Designing a minibinder for a Sphingomonas DUF6894 protein

A tyrosine on a loop is the landmark of this site on a DUF6894 domain-containing protein from Sphingomonas. Nearby lie strands, an acidic loop and a helix bearing both hydrophobic and charged side chains. All structures and binding effects here are computed, so however plausible they seem, none has been measured.

Target sequence: MAHYYLNLINGYGFTPDQEGEDFPDLDAARERAKESVRSILSDEIKSAGLINLRGRIDIADHRGAVVTTLPFRDAIELKLDDSPPEREAK

Starting binder, a 77-residue minibinder with three helices: QELSEEQNKKIYEVSKILFKEVIKEIKKKGKYDEEYGRKKVYEYIEEYFKKEGLNNELYYEQFRNVMLMKVVRYLSQ

Predicted starting complex, target first:
Amino acid sequence: MAHYYLNLINGYGFTPDQEGEDFPDLDAARERAKESVRSILSDEIKSAGLINLRGRIDIADHRGAVVTTLPFRDAIELKLDDSPPEREAK
Amino acid sequence: QELSEEQNKKIYEVSKILFKEVIKEIKKKGKYDEEYGRKKVYEYIEEYFKKEGLNNELYYEQFRNVMLMKVVRYLSQ
């Protein structure tokens, strides 16, 4: 178990996670960061039809050191060109 | 780059208070419903912005993002 902080950085600024959370390992913290980003992005898609990938989550340890980063784009998979037709998006 | 350090501190502090109310509403519903939780997040943030005379969209969106992260954390327990 290790305590990690999921800090949100985007074009609006830096919002630190003051509480953090205990995880079995760093991979579990990264999965939680992906879930959090997906929640943010899906909300923006639903409410505004917007996919805003300008941002990241910095995962910090108990000393405040950033041990890894998760750019918003790494929480999702985009298929844009050469996709089988059947859609009107992108 | 547009949000001040004071605004970021406020997001953290106020989101804790608002999130406690959101959790009460989710628990009153009696079952897990992410869409209901999201709806309550918006309602409480909008009420706070009205009370404080706030109209900064960047600030609103960052508030919302922090609240959504708290919901994910709560539901993943």

Every substitution is made in the binder and judged against the working design, the best one so far. Both chains have a Tyr12, so watch which is meant.

How would you describe the impact of glutamate 61 to leucine on binding?

Result: Positive, by prediction. Glu61, in the third helix, lies against the target's Tyr12 and hydrogen bonds to it. Leucine gives up the bond but keeps the contact, and a nonpolar side chain may suit the aromatic ring better. Leu61 enters the working design.

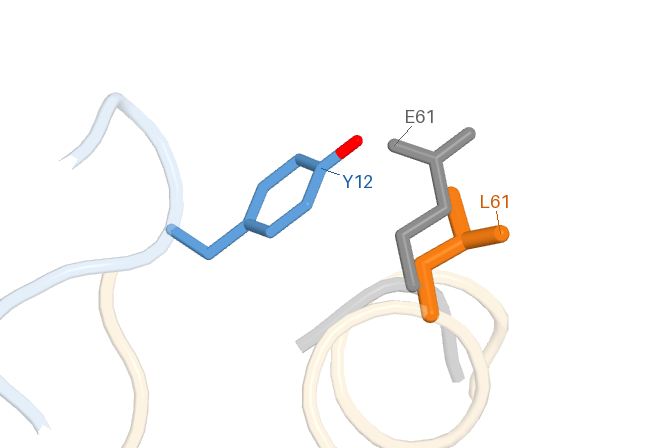
Glutamate 61 to leucine beside target Tyr12, with the old side chain gray, the new one orange and target residues blue. Throughout, dashed lines are the polar contacts of just the one model drawn; the discussion ignores those that don't recur across predictions.

Does the asparagine 65 to aspartate variant weaken or strengthen association with the target?

Result: It is predicted to weaken it. Both side chains touch target Ile40 from the third helix, and aspartate adds a hydrogen bond to target Asn10. A negative charge near a hydrophobic residue, on an already acidic surface, probably costs more than that bond returns. Asn65 stays.

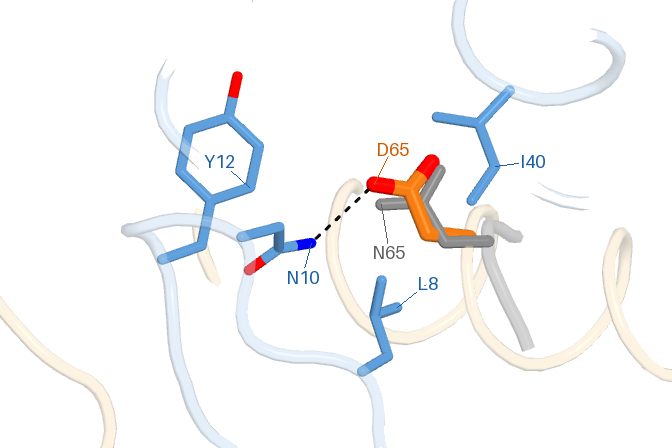
Asparagine 65 to aspartate with target Leu8, Asn10, Tyr12 and Ile40.

Does leucine 58 to asparagine, with methionine 69 to phenylalanine, strengthen the binder's hold?

Result: No, predicted binding gets far weaker. Both positions are in the third helix. Asn58 still meets target Tyr12, but with a polar group. Met69 nestles among target Leu8, Ser36 and Ile40, whereas the rigid phenylalanine leaves Leu8 and reaches Leu6 and Ile57. Either change could be responsible, and neither is kept.

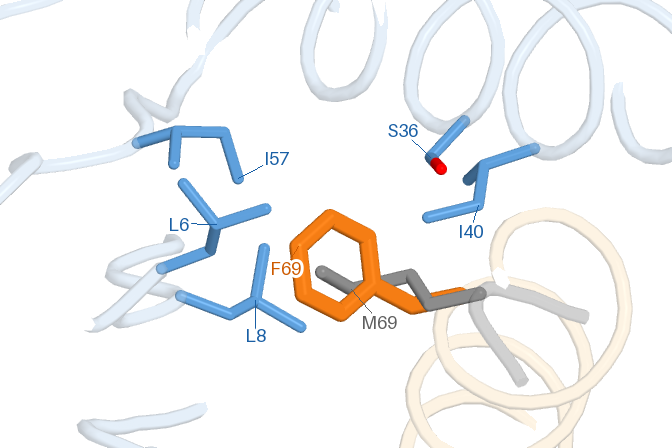
Methionine 69 to phenylalanine with target Leu6, Leu8, Ser36, Ile40 and Ile57.

If asparagine 8 to tyrosine and asparagine 65 to tryptophan were made, would you expect a stronger or weaker binder?

Result: Far weaker, as modelled. Asn8, in the first helix, had hydrogen bonded to target Thr15 and the Phe14 backbone, while Asn65 touched Ile40. The new binder cannot be placed reliably on the target. The bulky rings may crowd the interface, and the pair is dropped.

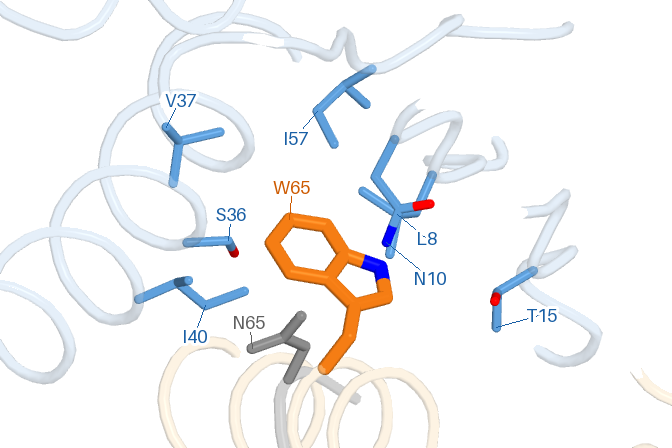
Asparagine 65 to tryptophan near target Leu8, Asn10 and Ile40.

What impact would glutamine 62 to leucine, with leucine 68 to tyrosine, have on binding?

Result: Strongly negative, by prediction. From the third helix, Gln62 hydrogen bonds to target Asn10 and Thr15, and Leu68 rests against Asp43. Leucine cannot form those bonds, but with no dependable model of the complex, the cause remains open. Both are discarded.

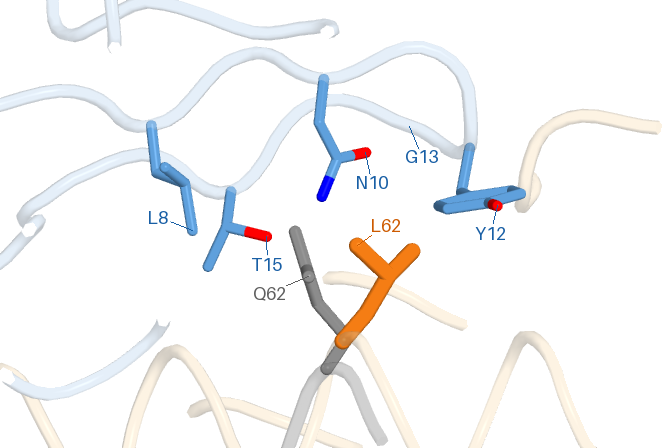
Glutamine 62 to leucine near target Asn10, Tyr12 and Thr15.

Does combining asparagine 65 to aspartate with methionine 69 to phenylalanine weaken or strengthen the association?

Result: It greatly weakens the predicted association. Asp65 bonds to target Asn10 but leaves Ile40 and sits near the like charge of Glu44. Phe69 keeps methionine's partners and adds target Leu6 and Ile57. Since aspartate alone did less harm, the ring probably adds to the loss despite its wider reach. Neither is adopted.

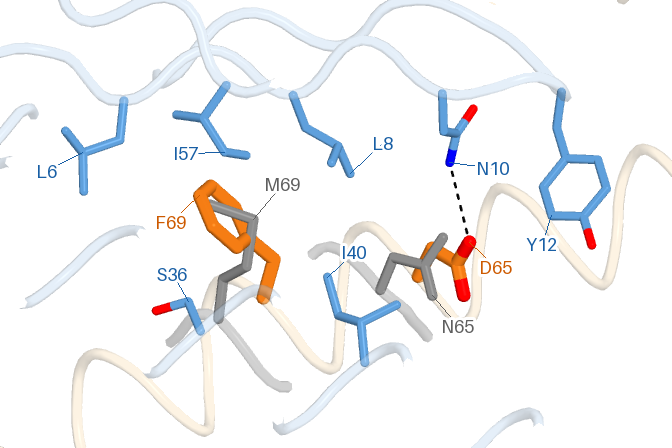
Methionine 69 to phenylalanine and asparagine 65 to aspartate with target Leu6, Leu8, Asn10 and Ile40.

Does glutamine 62 to lysine strengthen how the binder holds onto the target?

Result: No, binding is expected to weaken. Lysine trades the hydrogen bonds to target Asn10 and Thr15 for a bond to the Phe14 backbone, and loses contact with target Tyr12. Glutamine's amide can both donate and accept hydrogen bonds, which may explain its better fit. Gln62 stays.

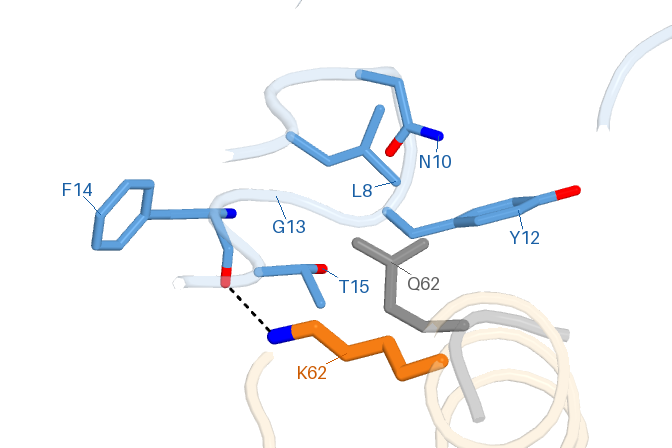
Glutamine 62 to lysine with target Asn10, Tyr12, Phe14 and Thr15.

If isoleucine 11 to valine were made, would you call the binder stronger or weaker?

Result: Stronger, as modelled. Ile11, in the first helix, has no lasting target contact, and valine only grazes Thr15. Next door, binder Tyr12 gains hydrogen bonds to the side chain and backbone of target Glu19, so the smaller residue may help the helix settle. Val11 joins the working design.

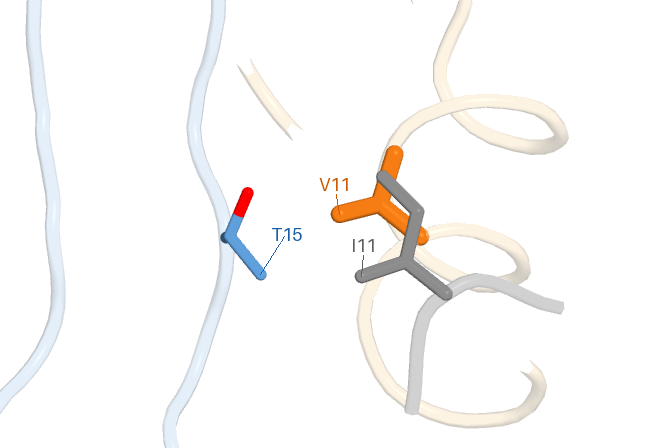
Isoleucine 11 to valine beside target Thr15.

How would you describe the impact of asparagine 65 to tyrosine?

Result: Negligible, by prediction. Tyrosine keeps target Ile40, reaches Leu8 and Phe72, and hydrogen bonds to Glu44 instead of target Tyr12. Meanwhile, binder Arg64 loses its salt bridge to Glu44 and binder Leu61 leaves target Tyr12. Gains and losses appear to cancel, and Asn65 remains.

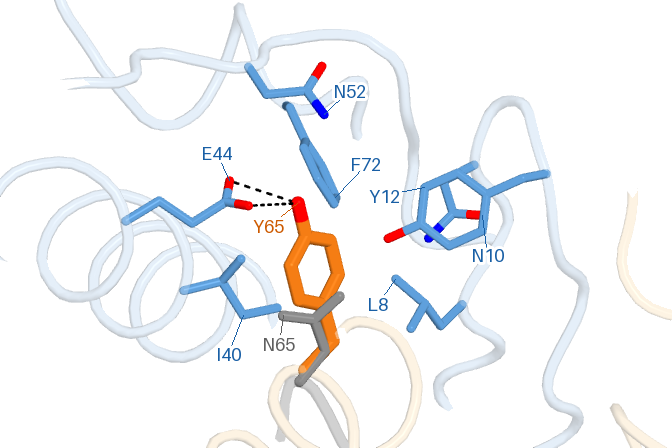
Asparagine 65 to tyrosine with target Leu8, Tyr12, Ile40, Glu44 and Phe72.

Does asparagine 65 to arginine, with valine 72 to histidine, weaken or strengthen the association?

Result: It is predicted to weaken it. Arg65 gains a salt bridge to target Glu44 and hydrogen bonds to Asn10 and the Asn52 and Arg54 backbones. His72, late in the third helix, touches target Glu35 and Ser36 as valine does. Binder Tyr12, however, loses its bonds to Glu19, which may outweigh the gains. Neither substitution can be singled out, and both are dropped.

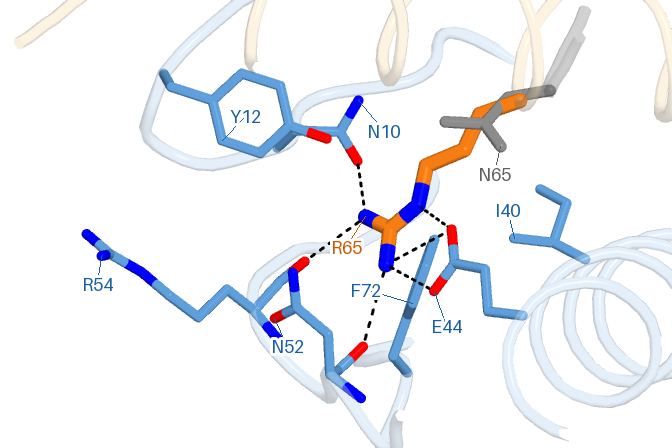
Asparagine 65 to arginine with target Asn10, Glu44, Asn52 and Arg54.

Does lysine 70 to tyrosine strengthen the binder's hold?

Result: No, modelled binding gets weaker. Lys70, in the third helix, forms a salt bridge with target Glu19, while tyrosine finds no regular partner. Binder Tyr12 also lets go of Glu19, suggesting that the positive charge helps secure this acidic loop. Lys70 stays.

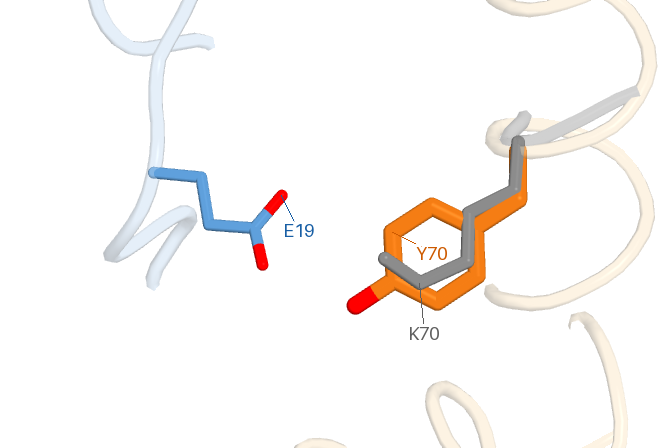
Lysine 70 to tyrosine beside target Glu19.

If asparagine 8 to glutamine and asparagine 65 to aspartate were made, would the binder be stronger or weaker?

Result: Weaker, by prediction. Gln8 preserves the hydrogen bond to the target's Phe14 backbone but loses contact with Gly13. Asp65 bonds to target Asn10 in place of target Tyr12. Aspartate was unfavorable alone and could account for this loss too. The pair is set aside.

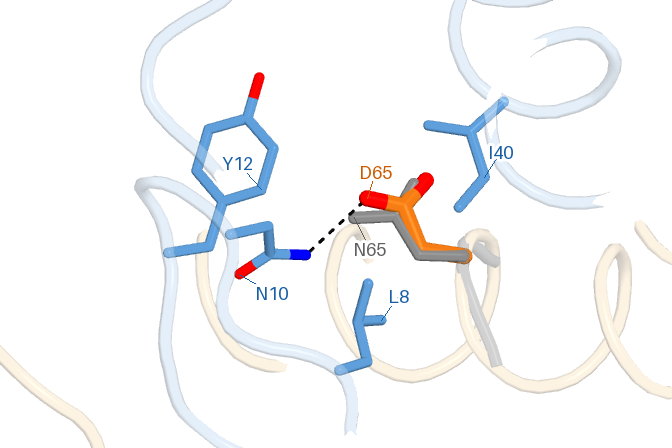
Asparagine 65 to aspartate with target Leu8, Asn10, Tyr12 and Ile40.

How would you describe the impact of glutamine 62 to tyrosine?

Result: Strongly negative, as computed. The ring spreads across target Leu8, Asn10 and Gly13 through Thr15, finding backbone hydrogen bonds but losing glutamine's bond to Asn10. Binder Tyr12 also loses its bonds to Glu19, so the extra bulk may shift the binder. Gln62 is retained.

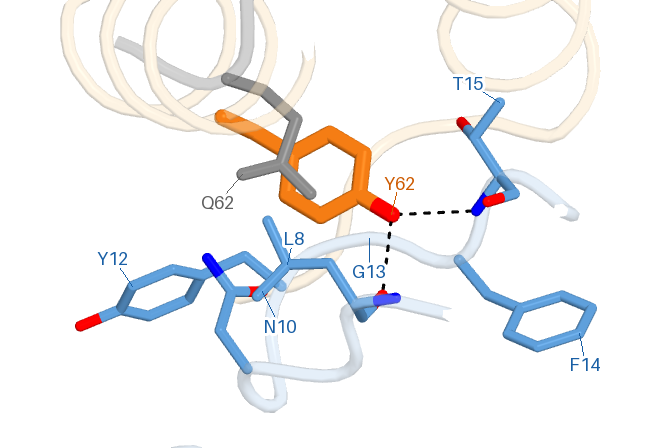
Glutamine 62 to tyrosine with target Leu8, Asn10, Gly13, Phe14 and Thr15.

Does the valine 72 to threonine variant weaken or strengthen the association?

Result: It is predicted to do neither. Threonine has nearly valine's shape and meets the same target residues, Glu35 and Ser36. This spot seems to tolerate a hydroxyl without rewarding it. Val72 stays.

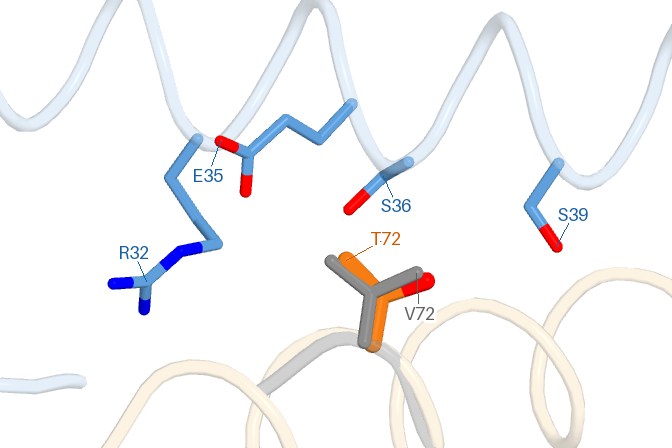
Valine 72 to threonine with target Arg32, Glu35, Ser36 and Ser39.

Does asparagine 8 to glycine, with tyrosine 59 to glutamate, strengthen the binder's hold?

Result: Yes, predicted binding strengthens. Gly8 gives up the hydrogen bond to target Phe14 and only brushes Phe14 through Pro16. Position 59, in the third helix, makes no consistent target contact either way. Binder Lys9 now meets target Pro16 and bonds through its backbone to Gln18. Glycine may allow a closer approach, but the two effects cannot be separated. Both enter the working design.

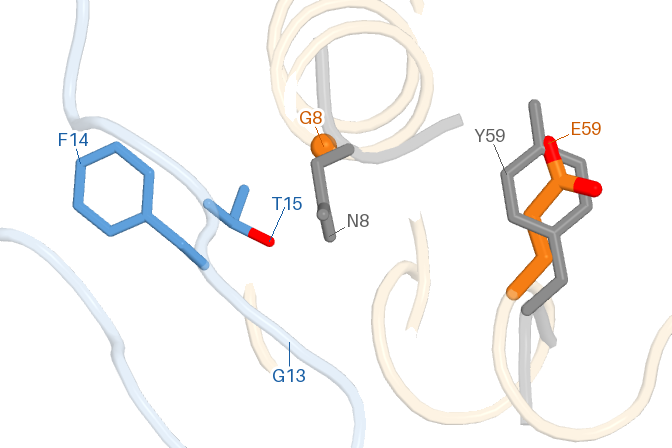
Asparagine 8 to glycine and tyrosine 59 to glutamate, with target Gly13, Phe14 and Thr15.

If the binder's tyrosine 12 to asparagine substitution were made, would you expect a stronger or weaker binder?

Result: Weaker, as modelled. This first-helix tyrosine lies along target Asp17, Gln18 and Glu19, hydrogen bonding to both acids. Asparagine engages only Gln18 and is probably too short to span the loop. Tyrosine stays.

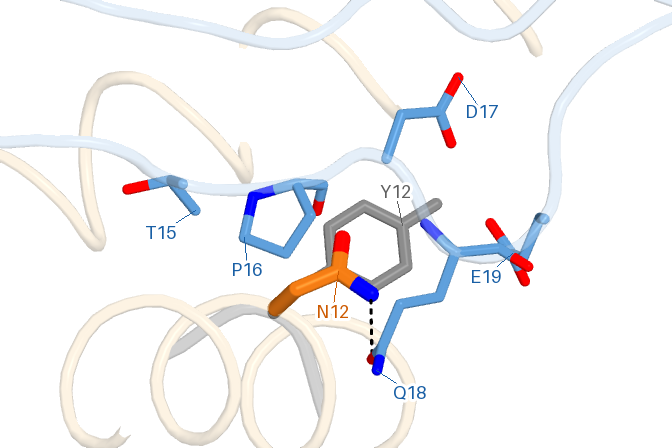
Binder tyrosine 12 to asparagine with target Asp17, Gln18 and Glu19.

What impact would leucine 3 to aspartate, with methionine 69 to tyrosine, have on binding?

Result: Negative, by prediction. Position 3, in the binder's opening loop, loses its backbone hydrogen bond to target Tyr12. Tyr69 bonds to the target's Leu6 backbone but leaves Leu8 and Ile40, and binder Gln62 loses its bond to Asn10. Either substitution could be at fault, and neither is kept.

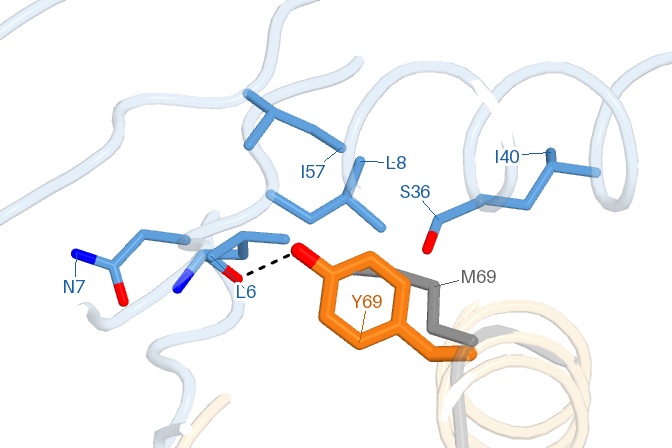
Methionine 69 to tyrosine with target Leu6, Leu8, Ser36, Ile40 and Ile57.

Does the binder's tyrosine 12 to leucine variant weaken or strengthen the association?

Result: It is expected to weaken it. Leucine touches target Thr15, Pro16 and Gln18 but cannot hydrogen bond to Asp17 or Glu19. Taken with the asparagine result, this suggests the position needs both reach and a polar tip. Tyrosine remains.

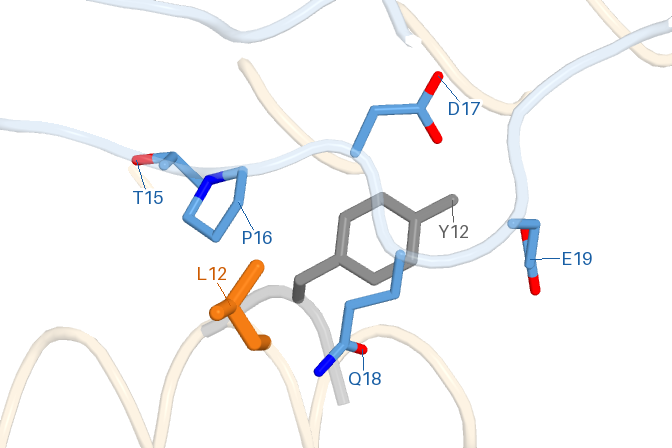
Binder tyrosine 12 to leucine with target Thr15 through Glu19.

Does glutamate 2 to leucine strengthen how the binder holds onto the target?

Result: No, predicted binding stays roughly where it was. From the opening loop, both side chains touch target Tyr12 and Gly13, and leucine adds Gly11. Extra contact at a probably mobile chain end seems worth little. Glu2 stays.

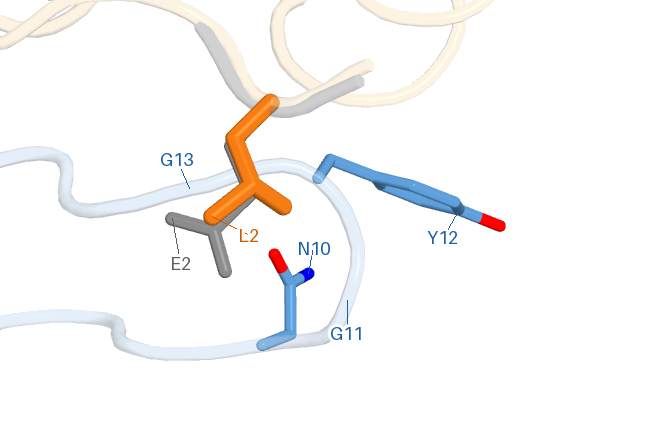
Glutamate 2 to leucine with target Gly11, Tyr12 and Gly13.

The best design overall carries Gly8, Val11, Glu59 and Leu61. It is predicted to bind far better than the starting binder, with a confidently modelled interface.

Final sequence: QELSEEQGKKVYEVSKILFKEVIKEIKKKGKYDEEYGRKKVYEYIEEYFKKEGLNNELEYLQFRNVMLMKVVRYLSQ

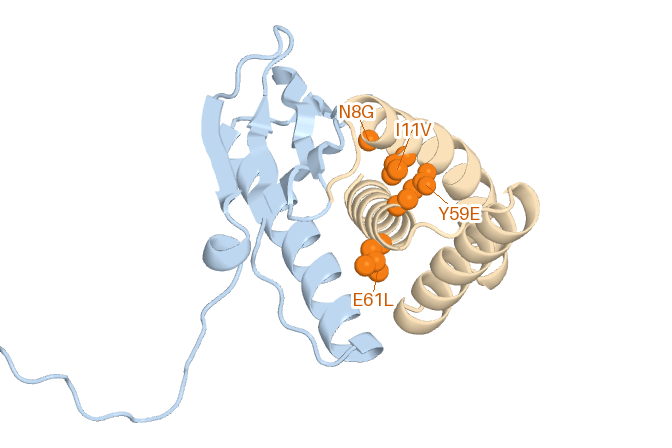
The final complex, with the target pale blue, the binder pale orange and side chains that differ from the start as orange spheres.

The predictions favor a third helix that sets leucines 58 and 61 against the target's Tyr12, a glutamine at 62 bonding to Asn10 and Thr15, and a flexible methionine at 69 among Leu8, Ile40 and Ile57. The target's acidic loop is best met by binder Tyr12 and Lys70. Binder Arg38, Arg64 and Arg73 supply further salt bridges to target Asp43, Glu44, Asp17 and Glu21, though they were never varied. In the first helix, the models prefer valine at 11 and glycine at 8, the latter tested only with Glu59.

They disfavor a negative charge at 65, replacing Gln62, Lys70 or binder Tyr12, and probably an aromatic ring at 69. On this target, a larger side chain that makes more contacts often brings no predicted gain, especially when existing hydrogen bonds and salt bridges are lost to accommodate it.